The target is the ribosome assembly RNA-binding protein YhbY from Spirochaetota: METLKASDKKKLKQISHGMQPVIMLGKNGLTDALIKALKIELENHEVVKVRFQKFQDEKNDMIEGLASMTESTIIKIIGNVAVLYKKSSDPEKNIL

The starting antibody Fv, numbered sequentially along its heavy chain (HC) and light chain (LC), is: VH: EVQLVQSGAEVKKPGESLRISCKGSGYDFTDDVITWVRQMPGKGLEWMGRIDLDDSETNYSPSFQGHVTISADKSISTAYLQWSSLKASDTAMYYCARYDRYRPHDDYYWGQGTLVTVSS VL: DIQMTQSPSSLSASVGDRVTITCRASQSVFNLVNWYQQKPGKAPKLLIYATSFLQSGVPSRFSGSGSGTDFTLTISSLQPEDFATYYCQQALKRSLLTFGQGTKVEIK

Computed backbone of the complex, before any changes:
Amino acid sequence: METLKASDKKKLKQISHGMQPVIMLGKNGLTDALIKALKIELENHEVVKVRFQKFQDEKNDMIEGLASMTESTIIKIIGNVAVLYKKSSDPEKNIL
Amino acid sequence: EVQLVQSGAEVKKPGESLRISCKGSGYDFTDDVITWVRQMPGKGLEWMGRIDLDDSETNYSPSFQGHVTISADKSISTAYLQWSSLKASDTAMYYCARYDRYRPHDDYYWGQGTLVTVSS
Amino acid sequence: DIQMTQSPSSLSASVGDRVTITCRASQSVFNLVNWYQQKPGKAPKLLIYATSFLQSGVPSRFSGSGSGTDFTLTISSLQPEDFATYYCQQALKRSLLTFGQGTKVEIK
Repeated sequence: METLKASDKKKLKQISHGMQPVIMLGKNGLTDALIKALKIELENHEVVKVRFQKFQDEKNDMIEGLASMTESTIIKIIGNVAVLYKKSSDPEKNIL
Repeated sequence: EVQLVQSGAEVKKPGESLRISCKGSGYDFTDDVITWVRQMPGKGLEWMGRIDLDDSETNYSPSFQGHVTISADKSISTAYLQWSSLKASDTAMYYCARYDRYRPHDDYYWGQGTLVTVSS
Repeated sequence: DIQMTQSPSSLSASVGDRVTITCRASQSVFNLVNWYQQKPGKAPKLLIYATSFLQSGVPSRFSGSGSGTDFTLTISSLQPEDFATYYCQQALKRSLLTFGQGTKVEIK
């Protein structure tokens, strides 16, 4: 079962252009506080940028873990920034 | 519906080459990550390696590096596991599995397995 | 790589028993552990992802817990259909995944 179409992924990439990262992954890695903050940002804004301040060598693996733990979709990875998407439960916040 | 169909069982001799396949259907395969897993008779699961179909990047378990080749043909939604020279110790069941790179928390889909028997 | 060590290797239990299987990672994997069930002759089936999240369709008698290096799969009341081998898997390093060696659960 596919949740996002190729056209939706392209639209989300365009929307993410120019956004600033609001979640920073630092030296403590994947903490409960980080996951909670990311879930809140995804629920409120649907598209969220995460910057890897540490663990740059592991970032691709850890981004897959972040998506799994937040039930979000990886839209793109550029440098040390990942763009994640999750549909908000609030229909008024939906951007697709 | 997403399905993975693996090629049929193989009976081979040591030193022979072999390529087995894992074909996806029911969606666009280009964003999948395909994983190969070995299970020797009566033994546990062993991760062999993966291929990311977006950029064709491969990663191998150290135990399999240099012994097998993982590849894909995106035009027919098929991943491959290949040996240039089989050993008797390669006798095992081989599974492919996929997850969507964009939704890694979804159900993993597993192929039905390919039994490879290598004997003199 | 990250080694995953399961305990016990096998166990026998009666229907209705509480069964606990443990898994230890050689380094922190945070909360990124999956659990799989495999019945003879079948491909593995994902039961639990991210330590404690049940996959759709998995009975509530299955649960997972832990963090960091120590993880547990629990079956609260063993049923006849739970005869299987169970594997933990670290999901932190997806470019180099590793499984535990497995735990065979036999029902008497």

All structures and binding changes described here are computational predictions, not measurements.

Does LC A50M make the predicted association less stable? Yes, it does. The mutation lengthens a small side chain in CDR-L2, but neither the starting design nor the variant can be placed reliably on the target, so contacts cannot explain the loss. The starting design remains the current lead.

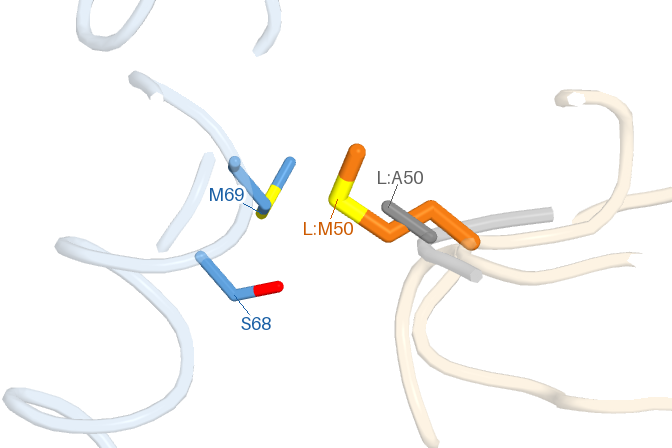
LC A50M near target Ser68 and Met69, with the old side chain gray, the new one orange and target residues blue. These views use one predicted model apiece and draw its polar contacts as dashes; the text counts only contacts that most of the models share.

Gain, loss or no change from LC F30Y? A large predicted gain. The antibody now has a well-defined position, with Tyr30 in its CDR-L1 lying against target Gly29, Leu30 and Met62. Tyrosine keeps the aromatic ring and adds a hydroxyl, which may suit a spot where hydrophobic side chains meet polar loop backbone, although no specific hydrogen bond accounts for the gain. This variant becomes the current lead.

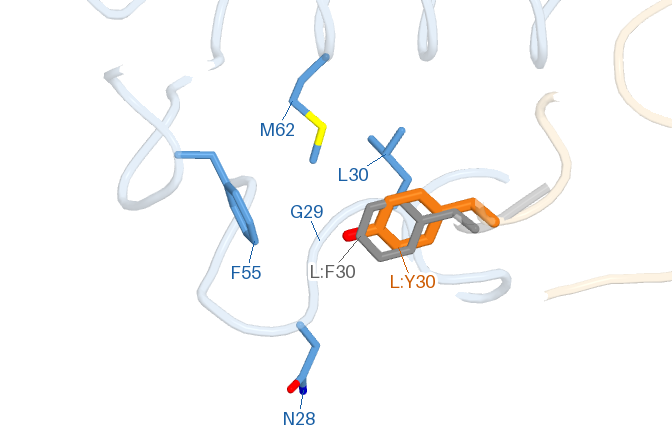
LC F30Y with target Asn28, Gly29, Leu30, Phe55 and Met62.

Is HC Y102L + LC F53K an upgrade over the current lead? No, it is a predicted downgrade. In CDR-H3, HC Leu102 keeps tyrosine's packing and backbone hydrogen bond with target Ile74. In CDR-L2, LC Phe53 rests on target Met69 and Glu71. Lysine trades that packing for a salt bridge to Glu71 and brings its positive charge close to target Lys39. Lost packing and repulsion may outweigh the new ion pair.

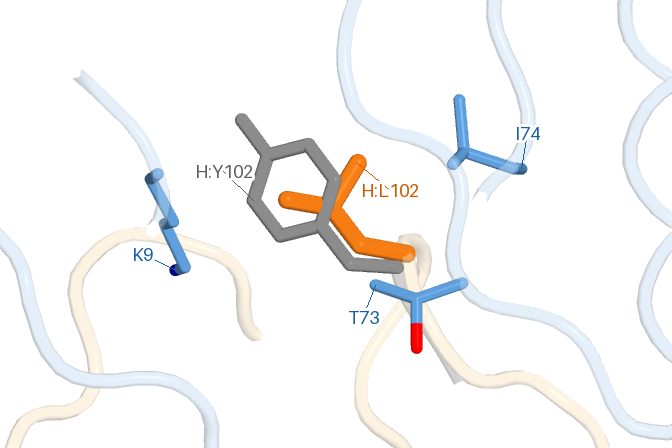
HC Y102L with target Lys9, Thr73 and Ile74.

Does HC Y102L alone weaken binding? No, modelled binding looks unaffected. The hydrogen bond to Ile74, on a target strand, joins backbone to backbone and needs no particular side chain. Packing on Ile74 persists, and HC Arg103 picks up a contact with target Thr3. This points to LC F53K as the likely cause of the previous loss. The current lead keeps its tyrosine.

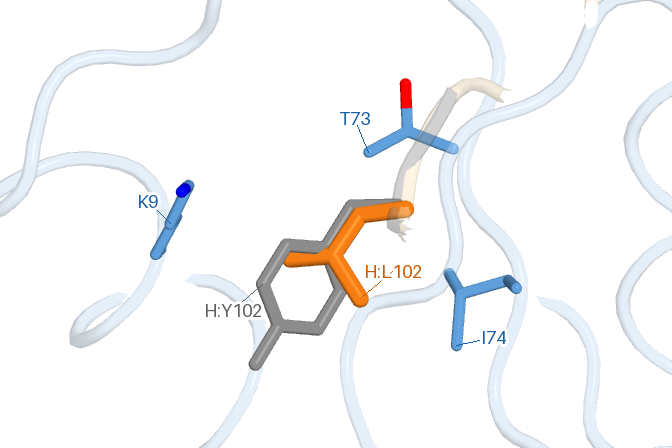
HC Y102L beside target Lys9, Thr73 and Ile74.

Does HC D106P make the association less stable? Yes, it is predicted to be far less stable. Asp106 in CDR-H3 only grazes target Met1, yet the proline variant has no reliable placement. So slight a contact hardly explains this. Proline restricts the backbone and removes its amide hydrogen, so it may distort the loop.

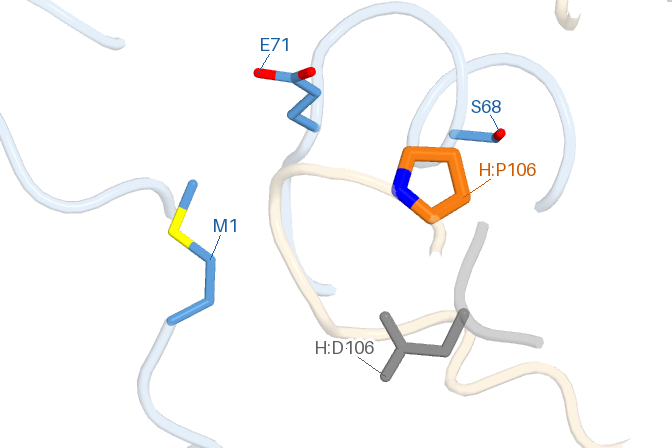
HC D106P with target Met1, Ser68 and Glu71.

Gain, loss or no change from HC H105L? A large computed loss. His105 in CDR-H3 hydrogen-bonds to the backbone of target Ala67 and nestles against target Ser68, Glu71 and Ser72, where a helix runs into a loop. With leucine, no convincing complex emerges. A purely hydrocarbon side chain cannot hydrogen-bond and probably suits this polar patch poorly.

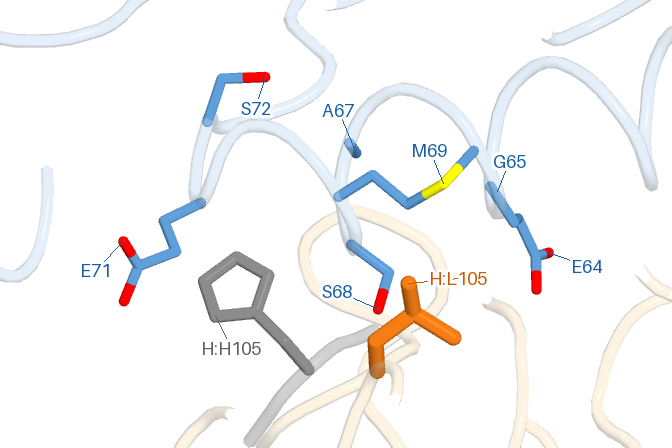
HC H105L laid onto the earlier design's pose, with target residues including Ala67, Ser68, Glu71 and Ser72.

Is HC R101K an upgrade for binding? No, the prediction is a sideways move. Arginine and lysine at this CDR-H3 position both just brush target Glu64 and Ile74. The swap preserves the positive charge and seems to have little to disturb. The current lead keeps arginine.

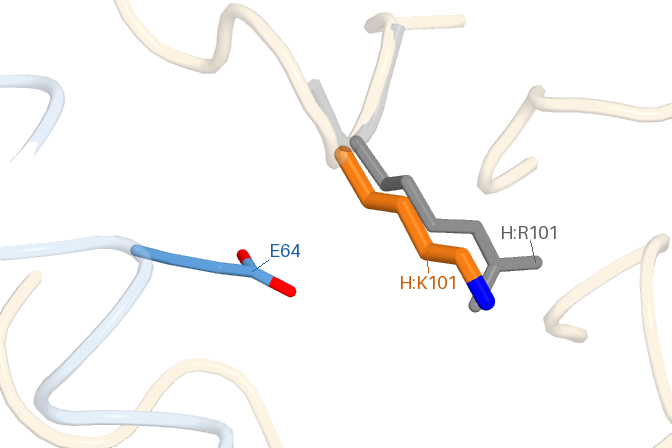
HC R101K with target Glu64.

Does HC P104H + LC N31Y weaken binding? Yes, it is predicted to. HC Pro104 in CDR-H3 sits on target Glu64, Ala67 and Ser68. Histidine leaves Glu64, reaches target Thr73 and Ile74, and adds a backbone hydrogen bond to Ser68. In CDR-L1, LC Asn31 scarcely meets target Asp32 and Met69, whereas tyrosine packs against both and hydrogen-bonds to Asp32.

Elsewhere, HC His105 gains contact with target Met1, and LC Leu32 with target Leu30. However, HC Tyr102 and His105 lose their hydrogen bonds to the target backbone, and HC Arg103 stops packing against target Thr73. Unseating CDR-H3 may cost more than the additions return, though neither mutation can be blamed individually.

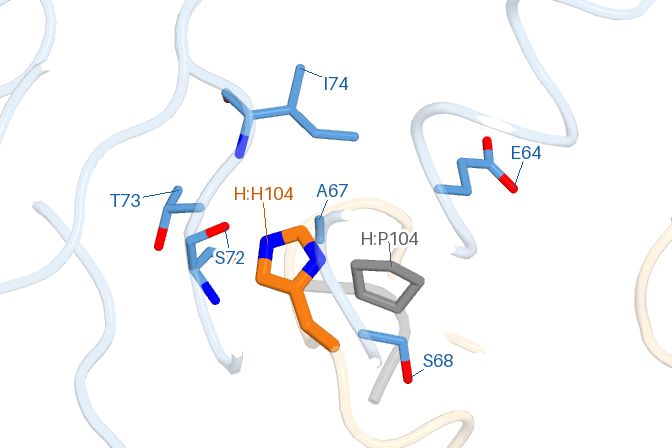
HC P104H with target Glu64, Ala67, Ser68, Ser72, Thr73 and Ile74.

Does HC R103L + LC Y30I make the association less stable? Yes, the modelled association is much less stable. HC Arg103 in CDR-H3 contacts target Met1 and Thr73 and hydrogen-bonds to the latter, while LC Tyr30 covers target Gly29, Leu30 and Met62. Both replacements are shorter and nonpolar, and the antibody's position becomes uncertain. Either or both could be responsible.

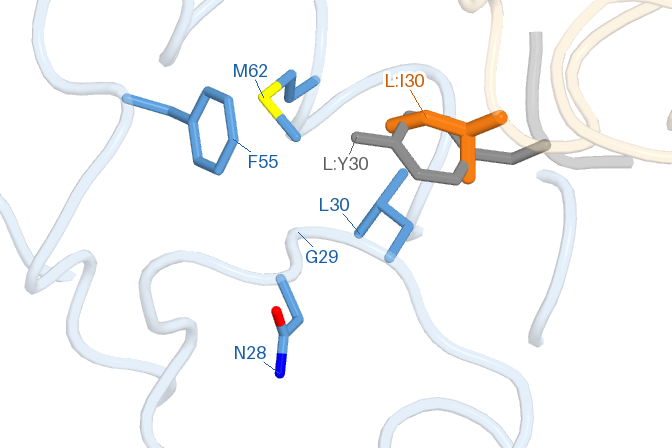
LC Y30I with target Asn28, Gly29, Leu30, Phe55 and Met62.

Gain, loss or no change from HC Y99L? A large loss in predicted binding. Tyr99 in CDR-H3 both leans on and hydrogen-bonds to Glu64 on a target helix. Leucine has neither the ring nor a donor for the carboxylate, which may be why the variant finds no clear binding position.

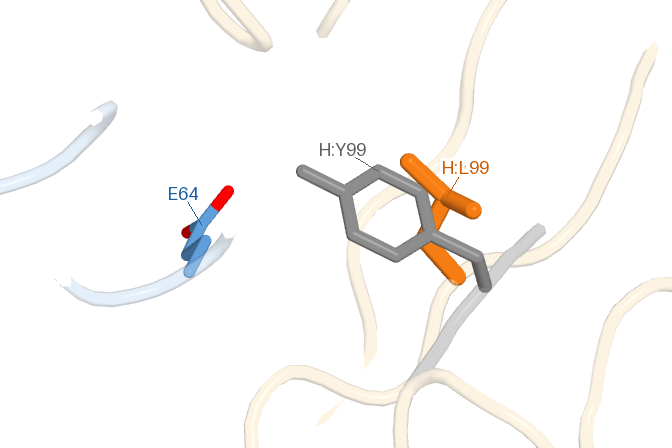
HC Y99L with target Glu64.

Is HC Y102N + LC R94K an upgrade over the current lead? No, it is computed to be a sideways move. HC Asn102 retains the backbone hydrogen bond and packing with target Ile74, again suggesting a tolerant position. In CDR-L3, LC Lys94 keeps arginine's backbone hydrogen bond to target Asp61 and its packing against target Glu64. The salt bridge to Glu64 disappears at no evident net cost. Neither mutation is carried forward.

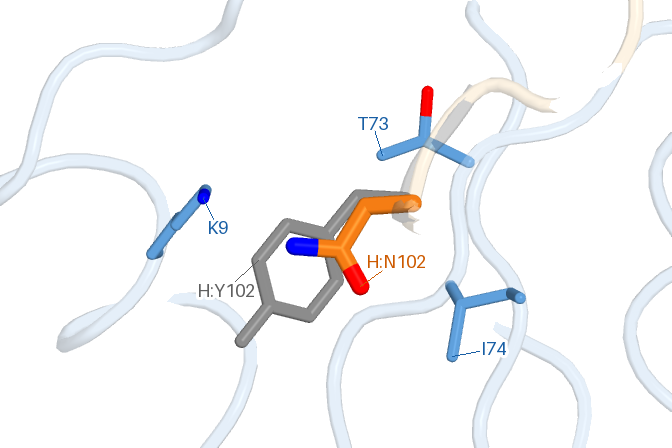
HC Y102N with target Lys9, Thr73 and Ile74.

Does LC Y30I + LC F53K weaken binding? Yes, predicted binding falls sharply, and the variant cannot be placed with confidence. It lacks two aromatic rings, one over target Gly29, Leu30 and Met62, the other over target Met69 and Glu71. The earlier variant containing F53K keeps a defined position, so Y30I probably adds to the damage, although it is not tested alone.

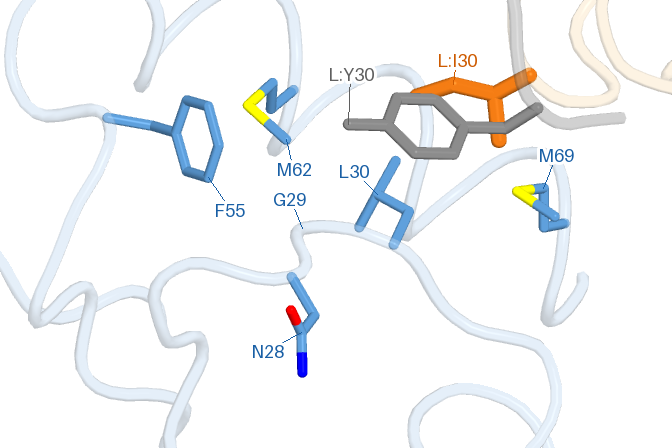
LC Y30I with target Asn28, Gly29, Leu30, Phe55, Met62 and Met69.

Does LC A50Y + LC S95Y make the association less stable? Yes, it is expected to be far less stable. LC Ala50 fits against target Met69, and LC Ser95 in CDR-L3 lightly touches target Asp61. With two bulky tyrosines, no dependable arrangement appears. Crowding is plausible, and would agree with the loss from A50M, but the two effects cannot be separated here.

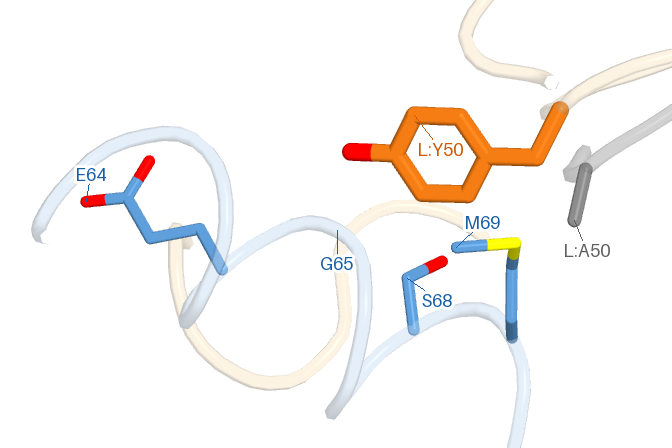
LC A50Y with target Glu64, Gly65, Ser68 and Met69.

Gain, loss or no change from LC L32I? A large predicted loss. Leu32 in CDR-L1 lies on the target helix at Gly65 and Met69, where glycine allows a close approach. Isoleucine is the same size but branches nearer the backbone, and it leaves the complex poorly defined. Shape seems to matter here beyond hydrophobicity.

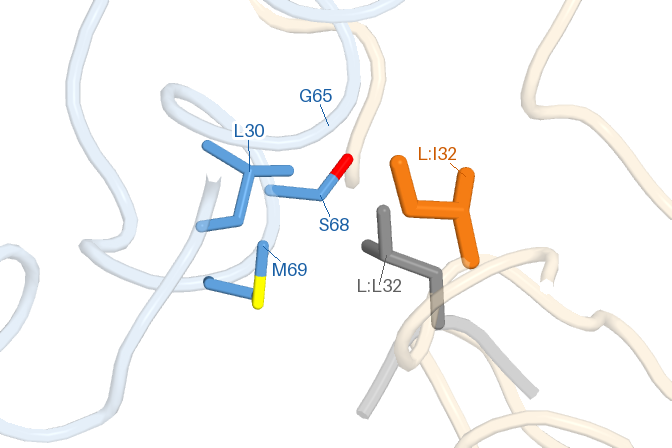
LC L32I with target Leu30, Gly65, Ser68 and Met69.

Is HC Y102L + LC N31Q an upgrade for binding? Yes, it is a predicted upgrade. HC Leu102 preserves the contacts with target Ile74. Where LC Asn31 only skims target Asp32 and Met69, glutamine, one methylene longer, packs against Met69. HC Arg101 also settles onto target Glu64. Since Y102L alone changes little, N31Q is the likely source of the gain. Both mutations enter the current lead.

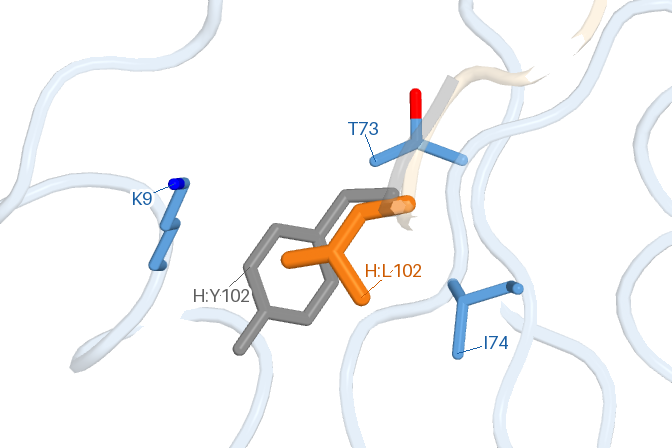
HC Y102L near target Lys9, Thr73 and Ile74.

Does LC L92R + LC L97S weaken binding? No, it strengthens modelled binding. Both sites lie in CDR-L3. LC Leu92 makes only glancing contact with target Asp61 and Met62, whereas arginine forms a salt bridge with target Glu58. LC position 97 has no consistent target contact as either leucine or serine. The ion pair is a plausible explanation, but no variant isolates it. Both mutations are kept.

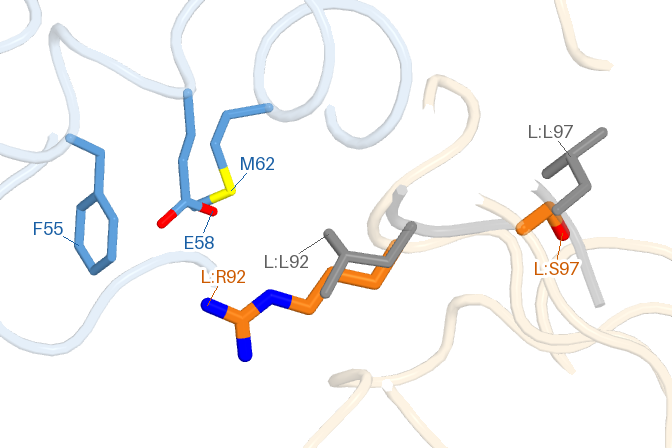
LC L92R + LC L97S with target Phe55, Glu58 and Met62.

The best design overall carries HC Y102L + LC F30Y + LC N31Q + LC L92R + LC L97S. It has a confidently modelled interface and is predicted to bind far better than the start. Its sequence is: VH: EVQLVQSGAEVKKPGESLRISCKGSGYDFTDDVITWVRQMPGKGLEWMGRIDLDDSETNYSPSFQGHVTISADKSISTAYLQWSSLKASDTAMYYCARYDRLRPHDDYYWGQGTLVTVSS VL: DIQMTQSPSSLSASVGDRVTITCRASQSVYQLVNWYQQKPGKAPKLLIYATSFLQSGVPSRFSGSGSGTDFTLTISSLQPEDFATYYCQQARKRSLSTFGQGTKVEIK

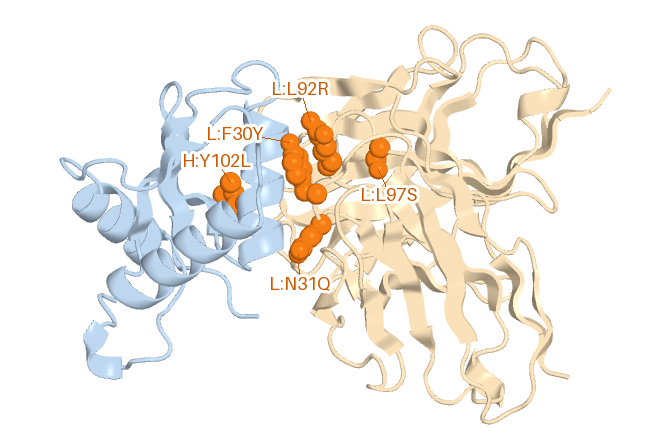
The whole final complex, with the target pale blue, the binder pale orange and side chains that differ from the start as orange spheres.

Against this target, the predictions favor a binder that closely covers the helix from Asp61 to Met69 and reaches the loops and strand beside it. On the light chain, they favor LC Tyr30 over target Gly29, Leu30 and Met62. Target Met69 is best surrounded by LC Gln31, which also hydrogen-bonds to target Asp32 in the final complex, a snug LC Leu32, a small LC Ala50 and an aromatic LC Phe53.

On the heavy chain, they favor hydrogen-bonding rings: HC Tyr99 for target Glu64, and HC His105 for the backbone of target Ala67. HC Arg103, Pro104 and Asp106 are worth retaining, perhaps partly for loop shape. HC position 102 bonds to target Ile74 through its backbone and accepts tyrosine, leucine or asparagine. Complementary charges appear to suit the edges, with LC Arg92 facing target Glu58 and HC Asp31 facing target Lys9.

The predictions disfavor bulk at LC 50, isoleucine at LC 32, leucine at HC 99 or 105, proline at HC 106 and probably a positive charge at LC 53. They also suggest avoiding new contacts that come at the expense of CDR-H3's hydrogen bonds to the target backbone.